# Minibinder design against a resolvase/invertase-type recombinase

The target is a resolvase/invertase-type recombinase catalytic domain-containing protein from Eubacteriales, possibly a single domain of it.

Target sequence: MKMKRRIGIYHYQYYRGACKLCYRHFIQEMVESYEKCHEVAEEIYGKENCEFLHYTDFGQYDSENTDRPSFRRIMEAIEKKELDVVMCYGLNNITINEELLIKFYKYVRSQGMEFLTADHGRDAMKYIDIYIEKNNL

Starting minibinder: MKRLIRAKKNGMTLTIEEDGDLPYISLESKSPDVKPQEIAEVIIKGLEKFDENKSKDAEIVIKN

The two are predicted to dock like this:
Amino acid sequence: MKMKRRIGIYHYQYYRGACKLCYRHFIQEMVESYEKCHEVAEEIYGKENCEFLHYTDFGQYDSENTDRPSFRRIMEAIEKKELDVVMCYGLNNITINEELLIKFYKYVRSQGMEFLTADHGRDAMKYIDIYIEKNNL
Amino acid sequence: MKRLIRAKKNGMTLTIEEDGDLPYISLESKSPDVKPQEIAEVIIKGLEKFDENKSKDAEIVIKN
Repeated sequence: MKMKRRIGIYHYQYYRGACKLCYRHFIQEMVESYEKCHEVAEEIYGKENCEFLHYTDFGQYDSENTDRPSFRRIMEAIEKKELDVVMCYGLNNITINEELLIKFYKYVRSQGMEFLTADHGRDAMKYIDIYIEKNNL
Repeated sequence: MKRLIRAKKNGMTLTIEEDGDLPYISLESKSPDVKPQEIAEVIIKGLEKFDENKSKDAEIVIKN
């Protein structure tokens, strides 16, 4: 029986405002980001071969760490080998902390998973690998 | 002071909490058929219920 690729998309977005209309604006940005992730993944793997799992942290979570409930959930899914691909719209949708970002990327790849971004597709792995090698990280 | 709402709908688990200013929002979806707009609708509905209970300092569970 053919198994689809299980694609875990993580989306973090900082937002500090209390305005209800502002929430809707940022939620719509999240929708657009997820839609682009779907398009890129479906182009790479084929629409019938993708299953998308979504992990969202939104609001006043600290952008410089990864101490967030849905990040813990995708980390658990990675550890349990429940995913084949980890994806985000852009790296800032994970964390702005370079050290943690590289540690996360290395962990994902160590589990045999592909890593994609919406802006670079599979090339994200090439660019991150080059950066890691260039900086002895 | 901390307020917490949890909701489950269509395989999505939403958590909203407040510690001072709003919000801290987390959502996990393990249903592969969920569309991004459905995620948005759950978050918006959760925020509406969170605002309705703003005068209460208690954990509140909203139904699926």

Every structure and every effect on binding described here is predicted by computation, not measured.

## Trial 1: K30A and L47H

In the starting design, the first reference, loop residue K30 forms a salt bridge with target E82, and helix residue L47 rests against target Y23. The pair of changes is predicted to impair binding and is dropped.

A30 only grazes target L53, H47 still meets target Y23, and binder S26 loses its hydrogen bonds to target D57 and Y61. Polar histidine may suit the aromatic ring less well than leucine does, though its effect is not isolated.

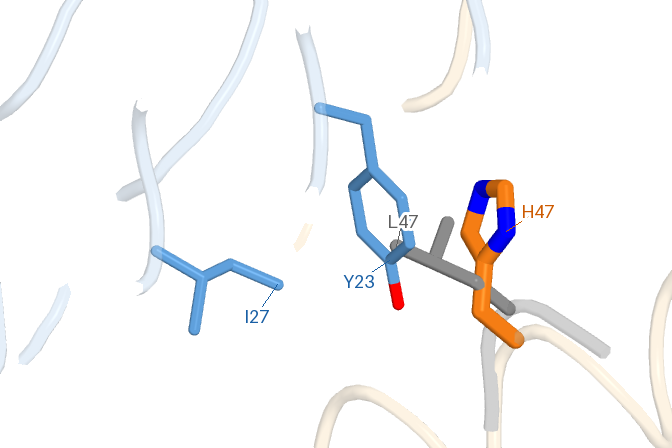
L47H beside target Y23 and I27, with the old side chain gray, the new one orange and target residues blue. These views use one predicted model apiece and draw its polar contacts as dashes; the discussion ignores those that don't recur across predictions.

## Trial 2: L27F and P36D

Binder L27, in strand 3, hydrogen-bonds through its backbone to target T56 and S70. P36, in the binder's helix, nestles against target V31, Y34, E35 and H38. Computed binding goes down sharply, and the reference stands.

The binder can no longer be placed reliably, so its contacts are unknown. A charge in the proline's partly nonpolar niche could be costly, as could extra bulk on the strand.

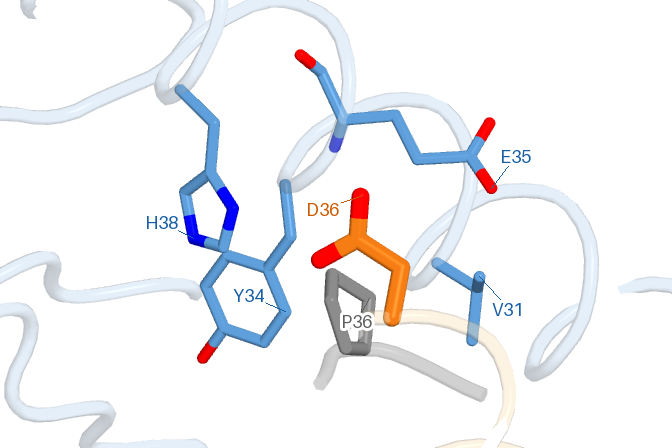
P36D with target V31, Y34, E35 and H38.

## Trial 3: S26I and D51S

Strand residue S26 hydrogen-bonds to target D57 and Y61 and touches target P69, while helix residue D51 forms a salt bridge with target K20. The variant underperforms in silico and is set aside.

Its pose is too uncertain to read. Isoleucine has no hydroxyl and serine no charge, so lost polar interactions are a plausible cause at either site.

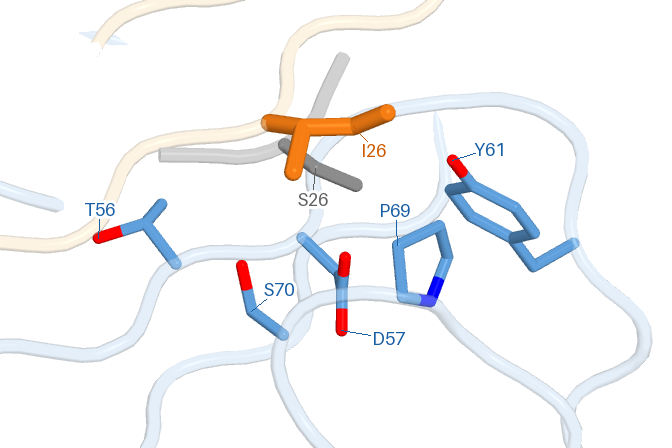
S26I among target D57, Y61, P69 and S70.

## Trial 4: L27H and P36L

The backbone of binder L27 bonds to target T56 and S70, and binder P36 lies against target V31, Y34, E35 and H38. The calculation disfavors these changes, and neither is kept.

H27 preserves the backbone bonds. L36 trades target V31 for target H54, and binder I39 loses touch with target Y34. Leucine may crowd this part of the helix, or histidine may be too polar for its place on the strand.

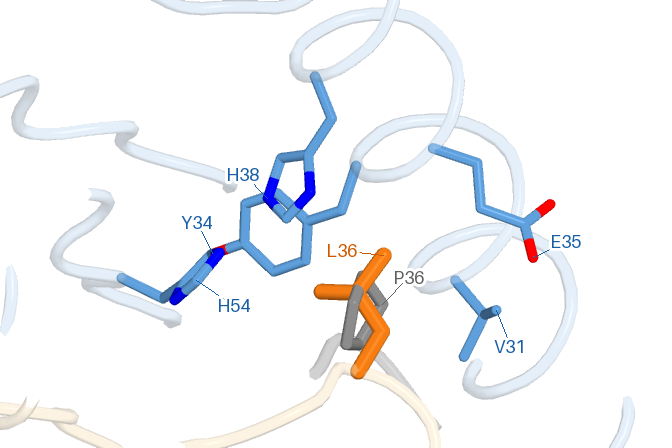
P36L with target V31, Y34, E35, H38 and H54.

## Trial 5: P23L

Binder P23, in strand 3, shares a backbone hydrogen bond with target Q60. The change is predicted to stabilize the complex, and this design becomes the reference.

L23 keeps that bond, adds further backbone hydrogen bonding to Q60 and reaches target Y15, although binder I44 loses contact with target I27. Unlike proline, leucine has a backbone NH to donate, which probably helps the strand pair with the target. Its longer nonpolar side chain may also contribute.

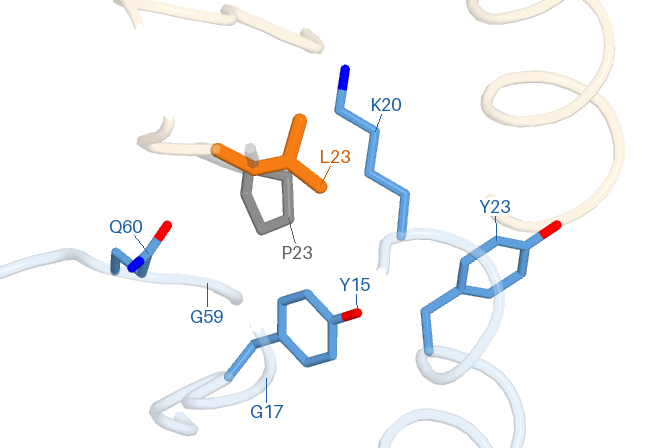
P23L near target Y15, G59 and Q60.

## Trial 6: L27Y and A40F

Binder L27 meets target T56 and S70 through its backbone, and helix residue A40 just brushes target I27, M30 and V31. Together the changes are predicted to destabilize the complex, so the reference holds.

Y27 adds contact with target T56, and F40 presses against target I27, Q28 and V31. However, binder K30, P36 and I39 lose target E82, V31 and M30, respectively. The rings may gain their contacts by pushing neighbors out of place.

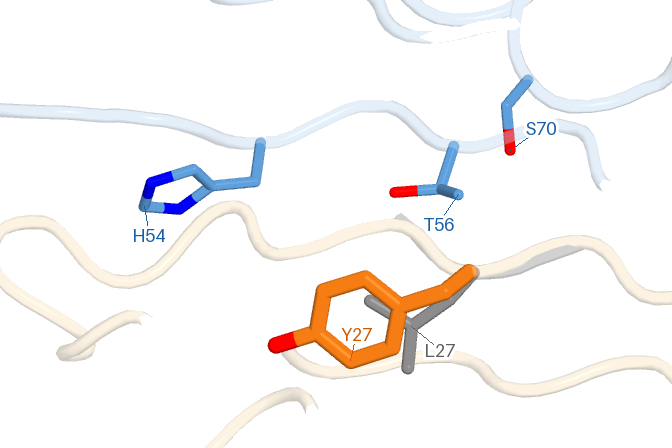
L27Y with target H54, T56 and S70.

## Trial 7: K30T and A40G

Binder K30 pairs with the charge of target E82, while binder A40 lightly touches target I27, M30 and V31. Computed binding goes up, and both changes enter the reference.

T30 gives up the salt bridge and only skims target L53, and G40 remains in marginal contact. Binder I44 regains target I27 as binder P36 loses target V31. Removing the methyl group may let the helix settle differently, but neither change can be credited alone. The bridge to E82 appears dispensable.

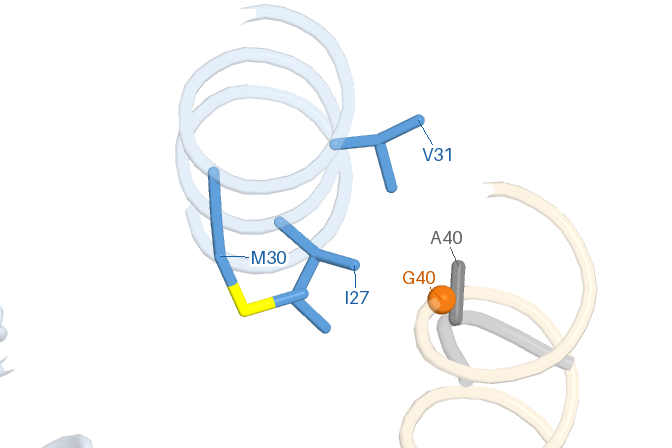
A40G opposite target I27, M30 and V31.

## Trial 8: I25W and E28Q

On strand 3, I25 lies against target F58 and makes backbone hydrogen bonds to it and to target Y61. Binder E28 forms a salt bridge with target R73. This pair is strongly disfavored by the calculation and is discarded.

W25 keeps F58 and reaches target Y15 but loses the bond to Y61. Q28 hydrogen-bonds to target S70 and still touches R73, without the charge pairing. Distortion of the strand by the bulky indole, the missing salt bridge, or both could be responsible.

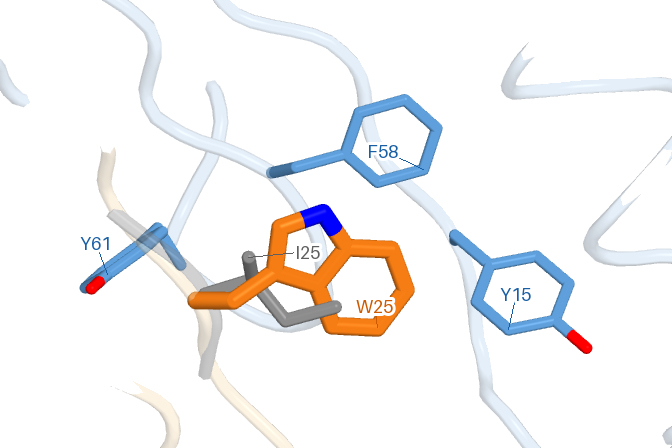
I25W with target Y15, F58 and Y61.

## Trial 9: S29T and P32T

Strand residue S29 hydrogen-bonds to the backbone of target H54, and loop residue P32 touches target E51. The variant outperforms the reference in silico and replaces it.

T29 keeps the hydrogen bonds and also leans on H54, while T32 contacts target E51 and L53. Binder E28 gains a hydrogen bond to target S70, and binder S26 loses those to target D57 and Y61. Threonine suits a strand and adds a methyl while retaining serine's hydroxyl, which may tighten the fit, though position 32 could matter as much.

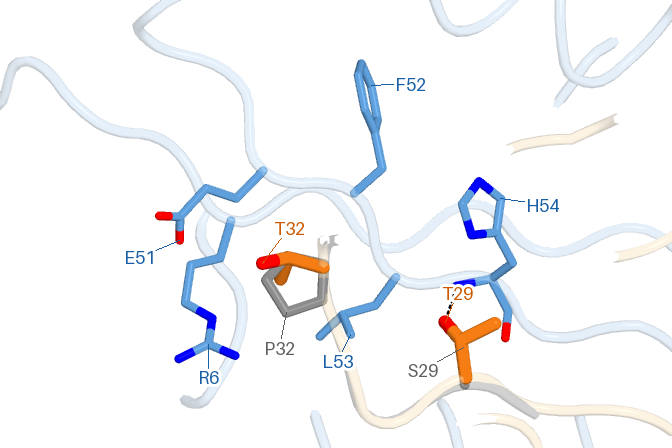
S29T and P32T along target E51, F52, L53 and H54.

## Trial 10: L22N and D57E

Strand residue L22 touches target Q60, and the binder's own D57, in a loop, has no lasting target contact. Computed binding is essentially unchanged, and the reference stays.

N22 adds a hydrogen bond to Q60, E57 remains off the interface, and binder S26 recovers its bonds to target D57 and Y61. Such bonds may do little more than replace bonds to water.

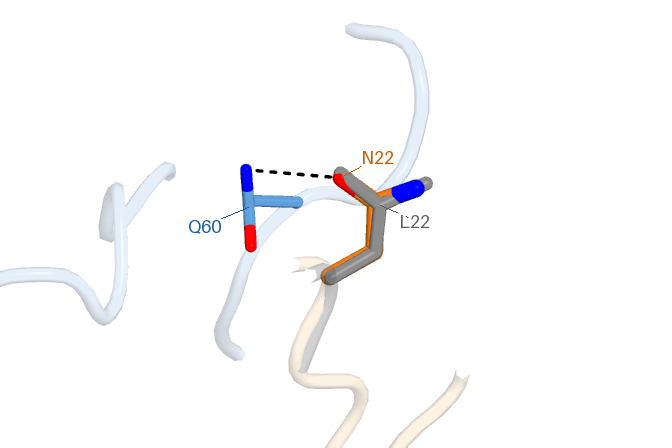
L22N beside target Q60.

## Trial 11: E41D

E41 sits in the binder's helix without steadily touching the target. The calculation neither favors nor disfavors the change, which is not kept.

D41 is likewise out of contact, which probably explains the result. Elsewhere, binder T29 gains a hydrogen bond to target H54, and binder Q37 loses its bond to target E35.

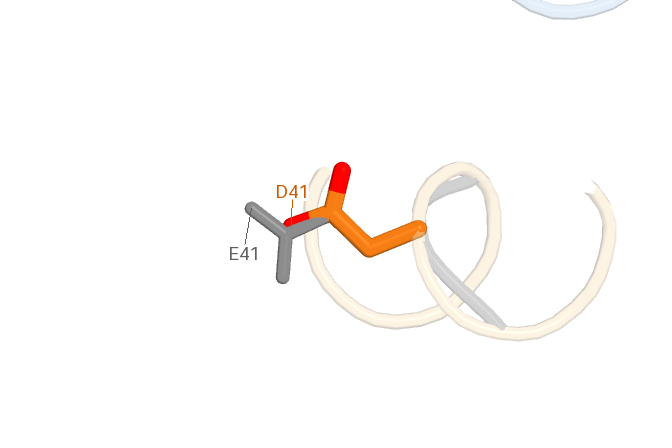
E41D, with no target residue close enough to draw.

## Trial 12: L22N

Binder L22, which rests on target Q60, now changes alone. The variant performs about as well as the reference in silico and is not adopted.

N22 again touches and hydrogen-bonds to Q60. The position seems to accept a nonpolar or a polar side chain of this size.

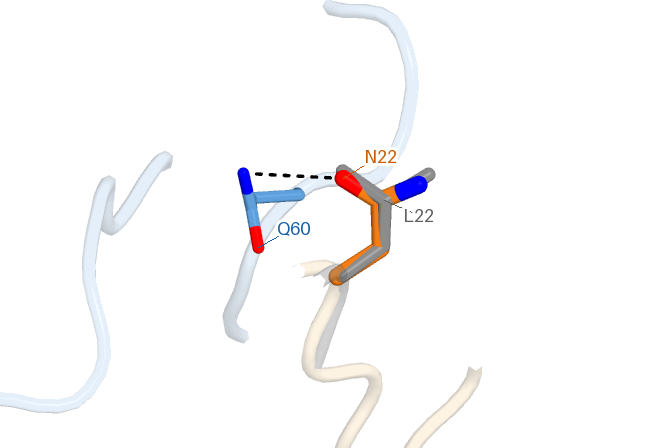
L22N next to target Q60.

## Trial 13: D33K

This change reverses the charge of binder D33, a loop residue with no persistent target contact. No real effect on binding is predicted, and the reference remains.

K33 finds no partner either. Binder S26 regains its bonds to target D57 and Y61 while binder Q37 loses target E35, suggesting that these polar contacts form and break easily.

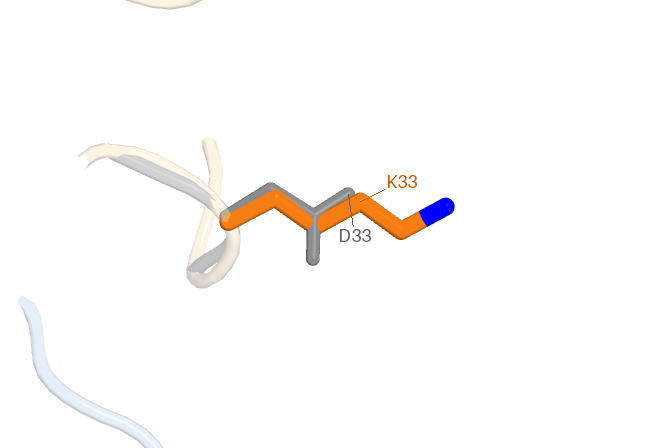
D33K, with no target residue within drawing distance.

## Trial 14: T29M and E48D

Binder T29 lies against target H54 and bonds to its backbone. Helix residue E48 forms a salt bridge with target R24. The changes are predicted to impair binding severely, and both are dropped.

M29 retains only the backbone pairing with H54, and binder E28 loses its bond to target S70. D48 keeps the salt bridge and adds a hydrogen bond to target Y23. The losses point toward methionine, which lacks threonine's hydroxyl and branching, but the shorter acid may also pull the helix out of position.

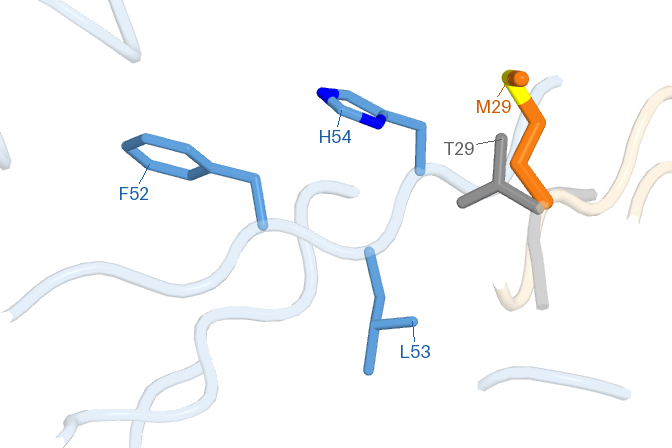
T29M with target F52, L53 and H54.

## Trial 15: D33K and I60V

Binder D33 and I60 are loop residues that do not steadily engage the target. Computed binding stays about level, so neither change is carried forward.

K33 and V60 also lie off the interface, where charge and a small difference in size seem to matter little.

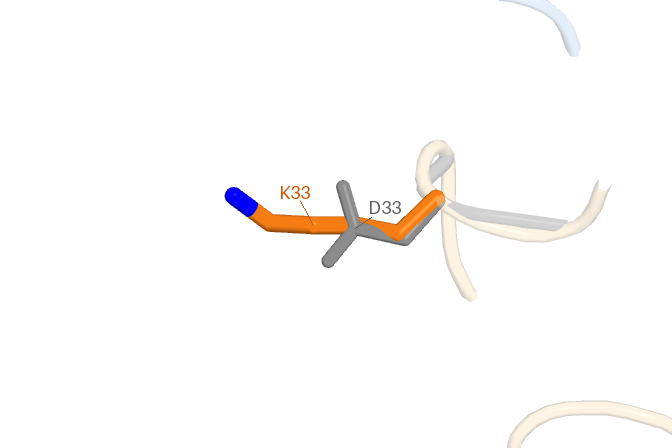
D33K, with no target residue near enough to show.

## Trial 16: L4T

L4, in the binder's first strand, makes no regular contact with the target. The complex is predicted to be about equally stable, and the reference is retained.

T4 makes none either, and the modelled strand apparently tolerates the more polar residue.

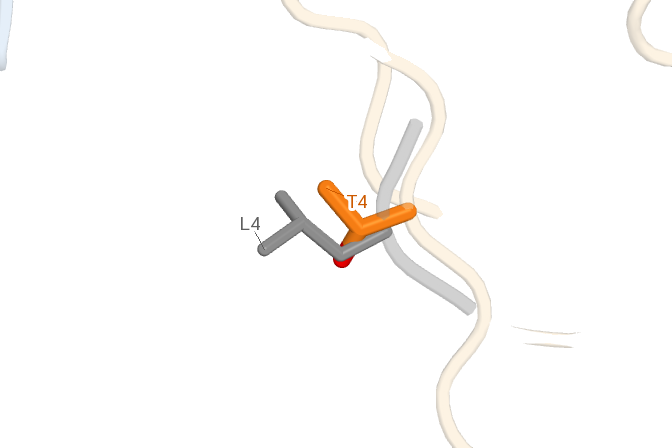
L4T, too far from the target for any of its residues to appear.

## Trial 17: V61T

Binder V61 is a loop residue with no consistent target partner. The calculation is indifferent to the change, and valine stays.

T61 also remains unengaged. Threonine has nearly the shape of valine, so it probably disturbs little.

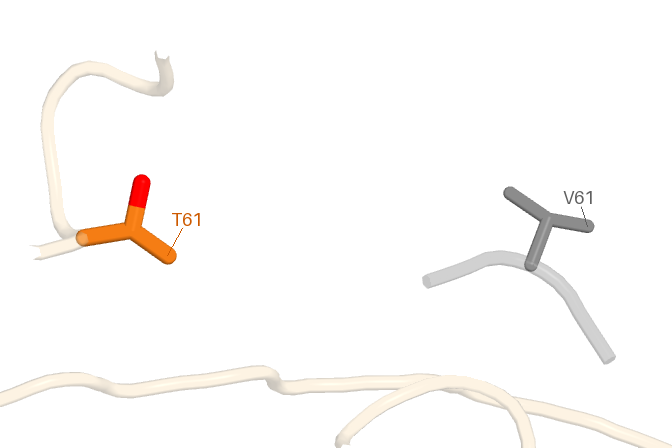
V61T, with the old binder laid onto the new pose and no target residue close enough to draw.

## Trial 18: Y24T and D51Q

Strand residue Y24 lies across target Q60 and Y61, and binder D51 forms a salt bridge with target K20. In silico the variant roughly matches the reference, which stays in place.

T24 touches the same residues, and Q51 meets K20 without the bridge. Binder L23 loses target Y15, while binder S26 regains its bonds to target D57 and Y61. Neither the ring nor the charge looks essential, though opposing effects could cancel.

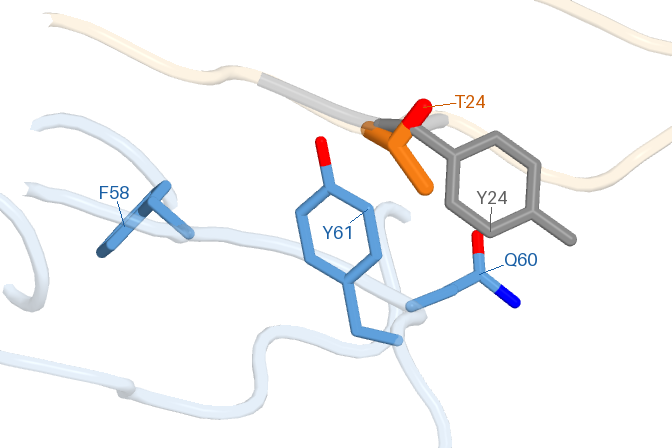
Y24T with target F58, Q60 and Y61.

## Trial 19: E52A

E52, in the binder's helix, has no sustained contact with the target. Computed binding hardly moves, and the change is left out.

A52 is also clear of the target, so the acid probably contributes little to the interface.

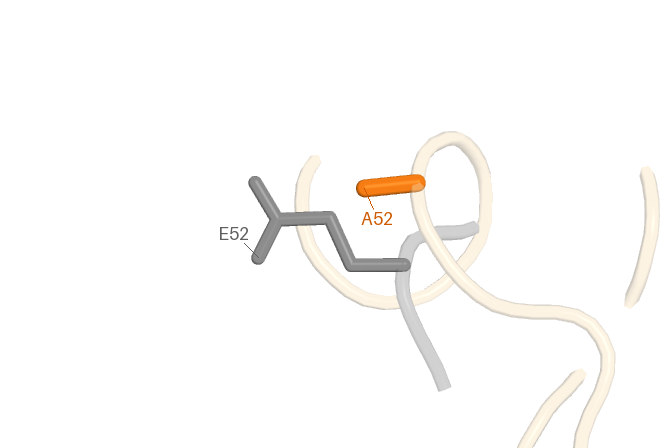
E52A, with no target residue in drawing range.

## The best design

The best design is the reference set in trial 9. It carries P23L, S29T, K30T, P32T and A40G, far outperforms the starting design in silico, and has a confidently predicted interface.

Final sequence: MKRLIRAKKNGMTLTIEEDGDLLYISLETTSTDVKPQEIGEVIIKGLEKFDENKSKDAEIVIKN

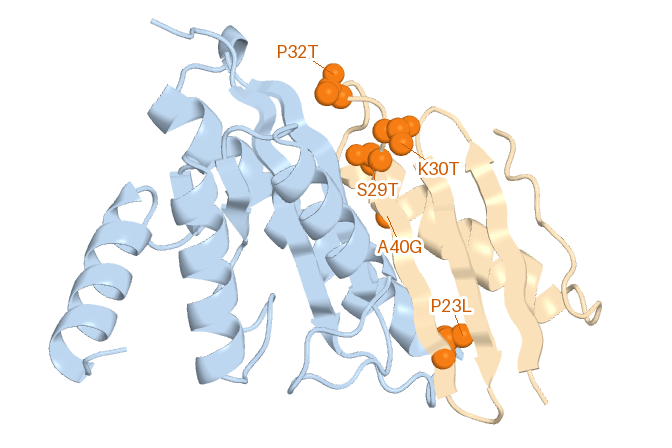
The whole final complex, with the target pale blue, the binder pale orange and side chains that differ from the start as orange spheres.

## What this target wants from a binder

The predictions favor a binder strand whose backbone pairs with the target, joining binder positions 23, 25, 27 and 29 to target Q60, F58, T56 and H54. Leucine in place of proline at 23 is the only gain traced to a single change, probably through its free NH and its reach toward target Y15. The favored strand also has a medium-sized nonpolar I25 against target F58 and an acidic E28 facing target R73. Threonines at binder 29 and 32, favored as a pair, cover target E51, L53 and H54.

The binder's helix supplies the rest of the modelled interface. Compact P36 sits by target Y34, E35 and H38, and aliphatic I39, I43, I44 and L47 follow target Y34, M30, I27 and Y23. Binder position 40 stays small, with glycine favored together with K30T. Binder E48 and D51 meet target R24 and K20, although the charge at 51 appears replaceable.

The calculations argue against rings at binder positions 25, 27, 40 and 47, aspartate or leucine at 36, and methionine at 29. S26I, E28Q, E48D and D51S also warrant caution. Each of these warnings comes from paired changes, so individual blame is uncertain. An added contact or hydrogen bond does not by itself raise computed binding, and the changes tried away from the interface leave it about the same.